User: The target is bacterial redox-active disulfide protein 2: MLIEVFGPGCAKCETLLRNAKAAVEQSGGDHAVVKISDYAAMAARGILSTPALAIDGQLKFQGKVASPTEILDLIKA

The starting nanobody, numbered sequentially like the target, is: QVQLQESGGGLVQAGGSLRLSCAVSGILVELYATYWYRQAPGKQRELVAIIMSSGSTFYADSAKGRFTISRDNTKNTVYLQMDNLKPEDTAVYYCNALRGTASYWGQGTQVTVSS

Predicted starting complex, target first:
């Protein structure tokens, strides 16, 4: 499973990255977390508001910092 | 200097196949995540497929079961095999190599699928 965290490195973006890593660790599976700060890549993914998160190439949300529990629920869905 | 060059596009009838290549120089593509995107006339660019440096692959729903991304490290090249092509696959296809803050784009290759 691939978790992509989008953002230019703001405080909210770093919090989402930490929360995504925590959710992945709690899930107990083999998952990768990647941070993406390229504006052209974010535009291509339809991202208008950072931070944003995608799972397996599908954008799940933008413009908020989800908790580790919320991200874990998205992983398990 | 880093350069990504897409090739293999062209005109194909529906149901046909094409293999796109993204030839890379200036970096070792195996150390990068490589993405394929496409942009149809009048539409925004959209994700097609991803291959991670680890070799793990991921696909957009529109590509699943028909397209295969792969990498040949000895040729420093990433491929997109496209099977059972449909007119809605008509687009310019771009590759993007990404590692940390580094991001490089190719110029695109046109794929046209006629009915």
């Amino acid at each position: 499973m691939l978790i992509e965290v989008f953002g230019p490195g703001c405080a909210k973006c770093e919090t989402l990255l930490r929360n995504a890593k925590a959710a992945v660790e709690q899930s107990g599976g083999d998952h990768a977390v990647v941070k993406i700060s390229d504006y052209a890549a974010m535009a291509a993914r339809g991202i208008l508001s950072t931070p944003a998160l995608a799972i397996d190439g599908q954008l799940k949300f933008q413009g908020k910092v989800a908790s580790p529990t919320e991200i874990l629920d998205l992983i398990k869905a | 200097q880093v350069q990504l060059q897409e090739s293999g596009g062209g005109l194909v009838q529906a149901g046909g196949s094409l293999r796109l290549s993204c030839a890379v120089s200036g970096i070792l593509v195996e150390l990068y995540a490589t993405y394929w995107y496409r942009q149809a006339p009048g539409k925004q660019r959209e994700l097609v497929a991803i291959i991670m440096s680890s070799g793990s692959t991921f696909y957009a729903d529109s590509a699943k079961g028909r397209f295969t991304i792969s990498r040949d490290n000895t040729k420093n090249t990433v491929y997109l095999q496209m099977d059972n092509l449909k007119p809605e696959d008509t687009a310019v296809y771009y590759c993007n190599a990404l590692r940390g803050t580094a991001s490089y784009w190719g110029q695109g290759t046109q794929v046209t699928v006629s009915s």

All structures and outcomes here are computed predictions, untested by experiment.

The binder's N96, in CDR3, grazes the target's D38. With N96Y, is predicted binding tightened or loosened?

Expert: Tightened considerably, by the look of it, so this becomes the current lead. Y96 rests against the target's D38 and A41, although binder S103 loses its contact and hydrogen bond with D38. The ring probably covers surface that asparagine is too short to reach.

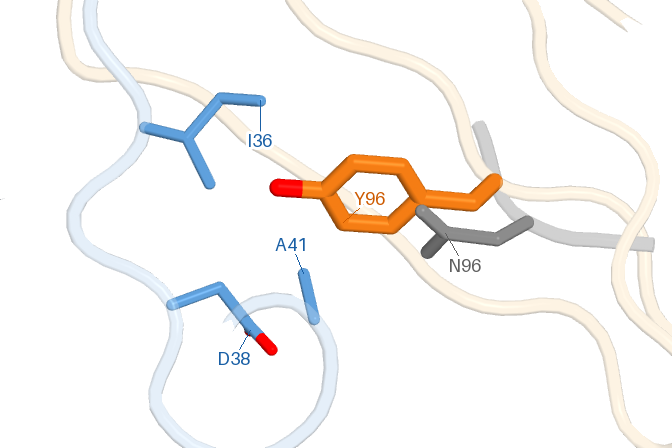
N96Y near target I36, D38 and A41, with the old side chain gray, the new one orange and target residues blue. Each close-up shows one of several predicted models, with close polar atoms joined by dashes; a bond that most other predictions lack is treated as absent in the text.

User: Binder F58, in CDR2, lies against target M1, L2 and D56. How does F58L fare against the current lead?

Expert: Much worse in the prediction, with no reliable binding arrangement. The smaller leucine may cover this patch too poorly in this background.

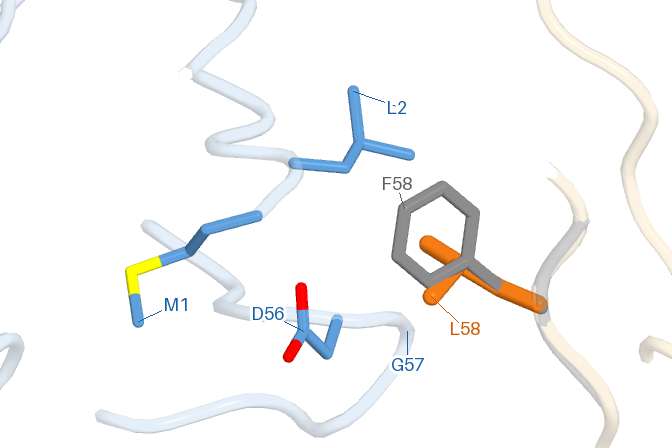
F58L overlaid on the earlier pose, with target M1, L2, D56 and G57.

User: Binder G100, in CDR3, brushes target K35. Is G100S predicted to be affinity-enhancing, reducing or neutral?

Expert: Strongly affinity-reducing, and the model cannot place the binder confidently. So faint a contact does not explain that; perhaps the loop needs glycine's backbone freedom.

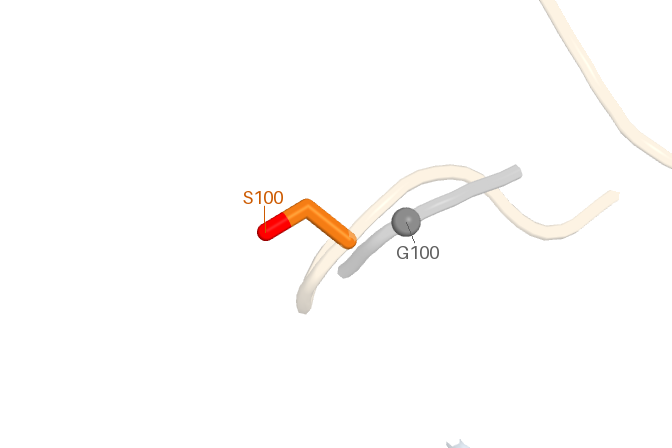
G100S, with no target residue close enough to draw.

User: Binder Y35, in CDR1, touches and hydrogen-bonds to target E4, while I50, in CDR2, and F58 both meet target L2. What's the predicted outcome of Y35K/I50V/F58I?

Expert: A large reduction, with no convincing complex. Lysine could in principle pair with E4, but two rings vanish and position 50 shrinks, plausibly costing packing. No single mutation can be blamed.

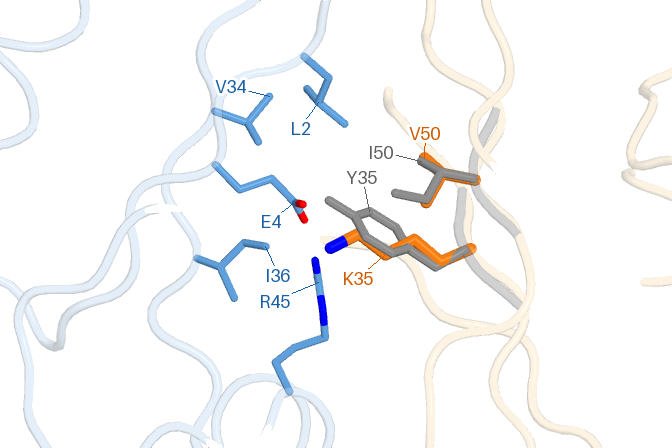
Y35K and I50V overlaid on the earlier pose, with target L2, E4, V34, I36 and R45.

User: Binder S56 (CDR2) and T101 (CDR3) make no lasting contact, and F58 covers target M1, L2 and D56. Does S56R/F58L/T101S push predicted affinity up or down?

Expert: Up, making this the current lead. L58 keeps target L2 and D56, R56 lightly reaches M1, L2 and D30, and S101 stays clear. Since F58L alone does badly, its companions seem to compensate, perhaps through arginine's long reach.

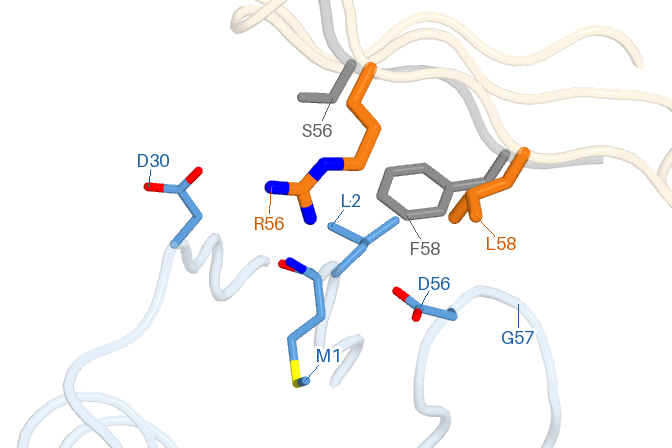
F58L and S56R near target M1, L2, D30, D56 and G57.

User: Binder Y35 holds target E4, L58 meets L2 and D56, and Y96 covers D38 and A41. With Y35N/L58E/Y96L, would the modelled complex be more or less stable?

Expert: Far less stable, with no dependable pose. Both tyrosines are gone and a glutamate would sit near the target's acidic D56, any of which could contribute.

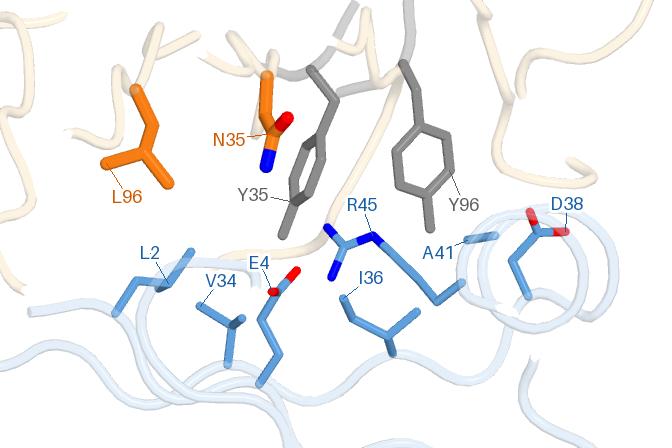
Y35N and Y96L near target L2, E4, I36, D38 and A41.

User: Binder M52, in CDR2, leans on target L2. Does M52N tighten or loosen predicted binding?

Expert: It loosens it sharply. N52 makes no consistent contact, so the shorter, polar side chain apparently misses L2 in this setting.

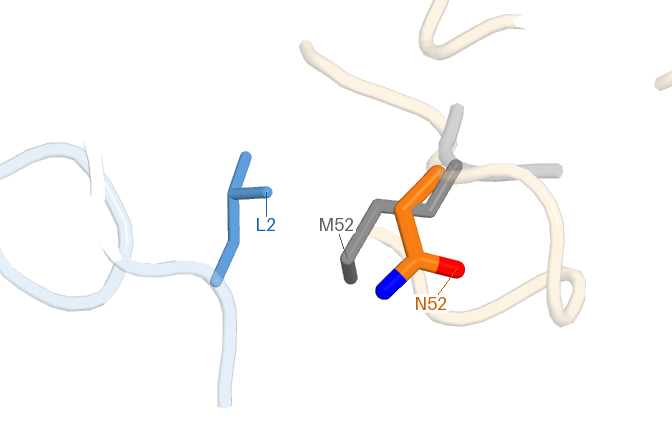
M52N beside target L2.

User: Binder M52 and L58 both touch target L2, and L58 also meets D56. How does M52I/L58H compare with the current lead?

Expert: It is predicted to fare much worse. Yet both new residues still touch L2, and H58 adds a hydrogen bond to target D56. The contacts do not account for the drop.

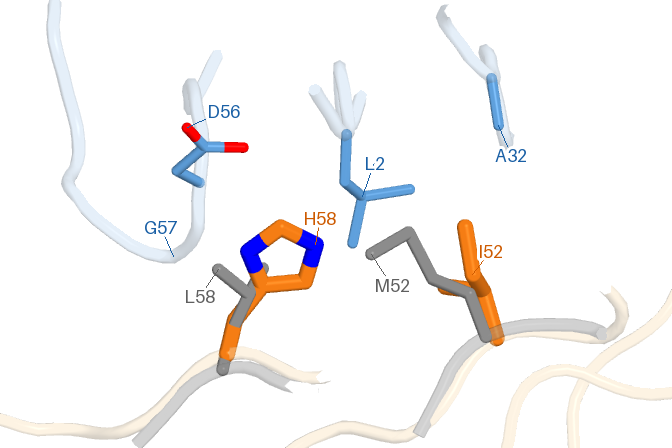
L58H and M52I near target L2, A32, D56 and G57.

User: Binder Y35 presses on target E4 and hydrogen-bonds to it. How would you categorise the predicted effect of Y35F?

Expert: Strongly affinity-reducing, leaving no trustworthy pose. Only the hydroxyl is removed, which suggests that its bond to E4 is an anchor the ring alone cannot replace.

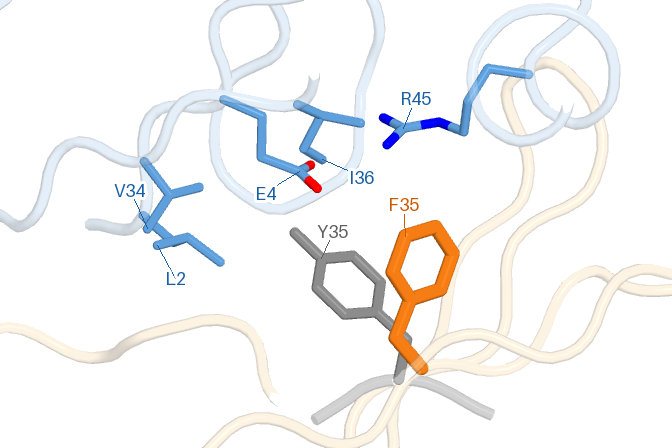
Y35F near target L2, E4, V34, I36 and R45.

User: Binder Y35 bonds to target E4, R56 skims M1, L2 and D30, and Y96 rests on D38 and A41. What's the computed outcome of Y35K/R56I/Y96H?

Expert: A large reduction, and the binder's placement is uncertain. Losing Y35 could be enough, judging by Y35F, though the other two mutations may add to it.

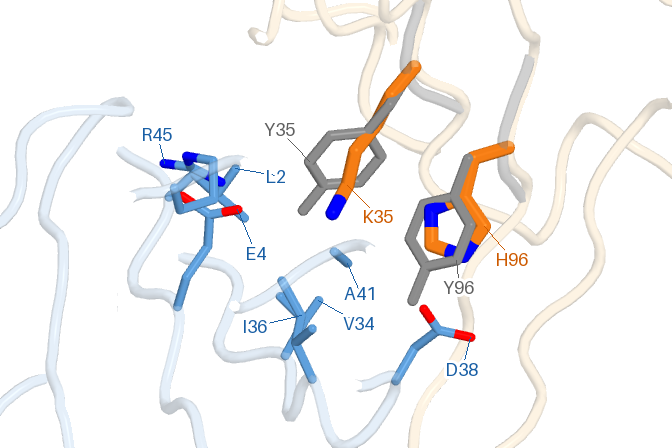
Y35K and Y96H overlaid on the earlier pose, with target E4, I36, D38 and A41.

User: Neither binder E30 (CDR1) nor S54 (CDR2) steadily touches the target. In your view, does E30R/S54D move predicted affinity up or down?

Expert: Up, and it becomes the current lead. Binder R30 makes no steady contact, and D54 sits near the like-charged target D30, normally a drawback. However, binder R56 gains a hydrogen bond to that residue's backbone, so the benefit may be indirect.

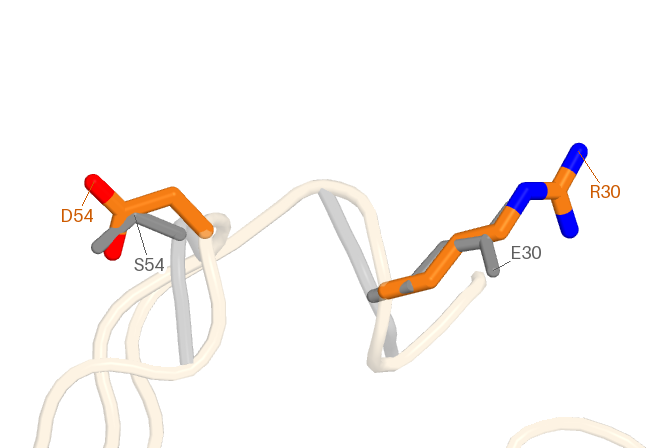
S54D and E30R, with no target residue close enough to draw.

User: Binder M52 touches target L2, while in CDR3, L98 lies on V34 and I36, and S103 on D38. Would M52W/L98E/S103K make the modelled complex more or less stable?

Expert: Much less stable, with no settled arrangement. Tryptophan may crowd L2, and glutamate would put a charge against two hydrophobic residues, but the three effects cannot be separated.

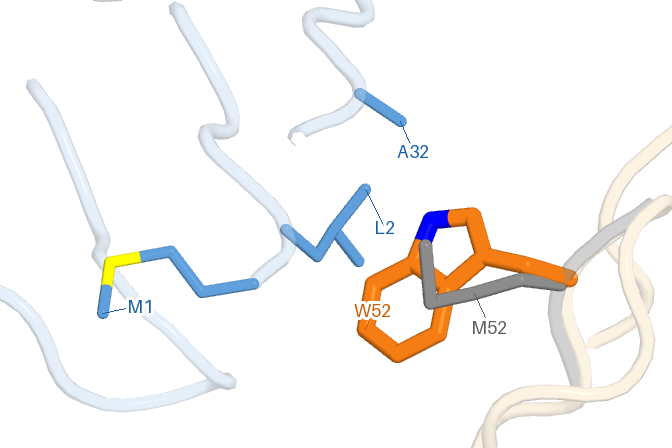
M52W overlaid on the earlier pose, with target M1, L2 and A32.

User: Binder M52 meets target L2, L98 meets V34 and I36, and S101 just brushes K35. With M52N/L98V/S101E, is predicted binding tighter or looser?

Expert: Tighter, it seems, giving a new current lead. E101 forms a salt bridge with target K35 and a hydrogen bond to S37, despite the acidic E14 nearby. V98 keeps I36, and N52 now touches L2. Binder A33 gains target V34, Y35 gains I36, R56 bonds to M1's backbone, and D54 is no longer near D30.

The salt bridge is a plausible contributor, though not isolated. M52N alone hurts an earlier lead, so it is either outweighed or better accommodated here.

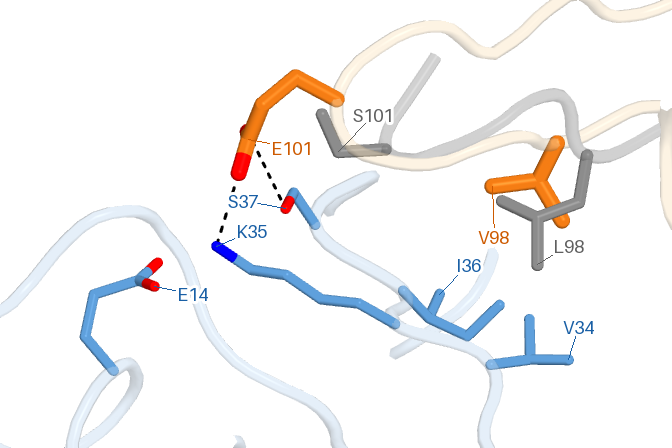
L98V and S101E near target E14, V34, K35, I36 and S37.

User: Binder A33, in CDR1, sits against target V34, and G100 grazes K35. How does A33G/G100E fare against the current lead?

Expert: Worse, in the prediction. Neither new residue holds a contact. Binder Y35 loses target I36, and R56 loses its hydrogen bond and salt bridge to D30. New packing by binder V98, E101 and S103 apparently cannot make up for this.

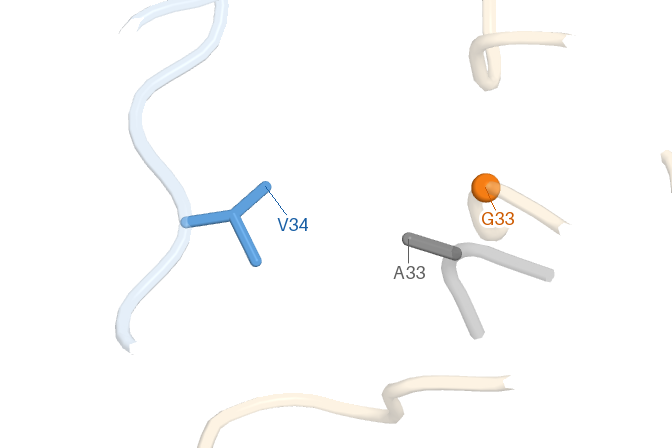
A33G beside target V34.

User: Binder L58 touches target D56, Y96 covers D38 and A41, and G100 skims K35. How would you categorise L58M/Y96H/G100Y for predicted affinity?

Expert: Affinity-reducing. M58 keeps D56 and Y100 makes a backbone-to-backbone hydrogen bond with K35, but H96 only brushes A41. Despite a few gains elsewhere, binder A33, Y35 and I50 lose target V34, I36 and L2 respectively. Thinner hydrophobic packing is a likely cause.

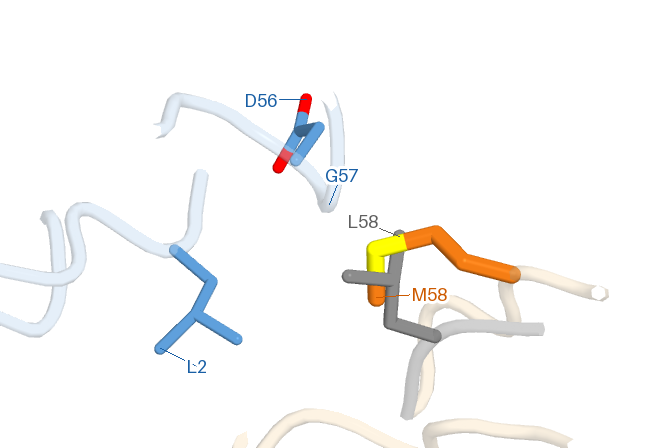
L58M near target L2, D56 and G57.

User: Binder Y35 bonds to target E4 and touches I36, while G100 grazes K35. What's the predicted outcome of Y35T/G100P?

Expert: A large reduction, with no credible pose. Threonine's hydroxyl probably falls short of E4, and proline may distort CDR3.

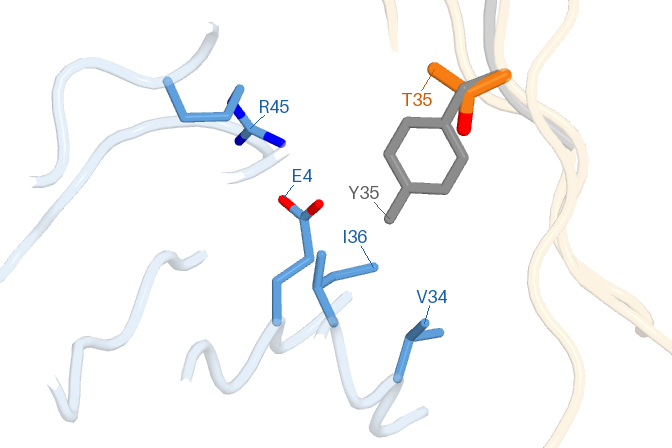
Y35T overlaid on the earlier pose, with target E4, V34, I36 and R45.

User: Which design comes out best, and what does this target want?

Expert: The best carries E30R/M52N/S54D/S56R/F58L/N96Y/L98V/T101E and is predicted to bind far better than the start, with a confidently modelled interface: QVQLQESGGGLVQAGGSLRLSCAVSGILVRLYATYWYRQAPGKQRELVAIINSDGRTLYADSAKGRFTISRDNTKNTVYLQMDNLKPEDTAVYYCYAVRGEASYWGQGTQVTVSS

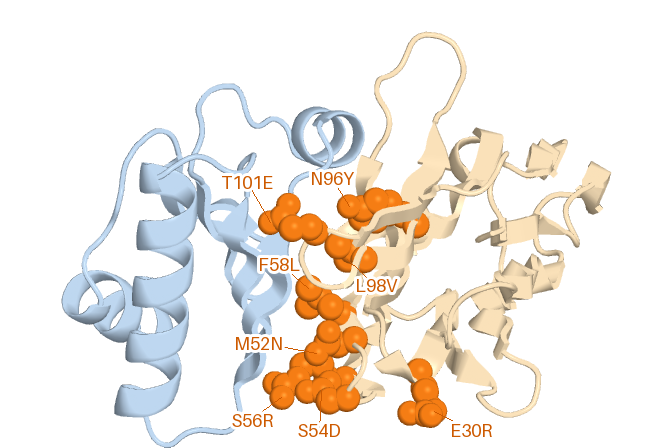
The final complex, target pale blue and binder pale orange, with side chains that differ from the start as orange spheres.

The predictions favor tyrosine at binder position 35, with its hydroxyl on target E4, and at 96, over D38 and A41. They favor compact nonpolar residues at binder 33, 50 and 98, against the target's strand residues V34, L2 and I36. The unvaried framework residues Y37, R45, L47 and W105 cover the target's helical A40, A41, A44 and R45.

Complementary charges also appear useful, though each arrives alongside other mutations: arginine at binder 56 for target D30, and glutamate at 101 for K35. Binder positions 52 and 58 depend on context, with asparagine and leucine succeeding only in combination with other changes.

The predictions argue against replacing binder Y35 or G100, since every variant that does so falls behind. More tentatively, they discourage acidic residues at 58 or 98, tryptophan at 52, and trading packing for an extra hydrogen bond.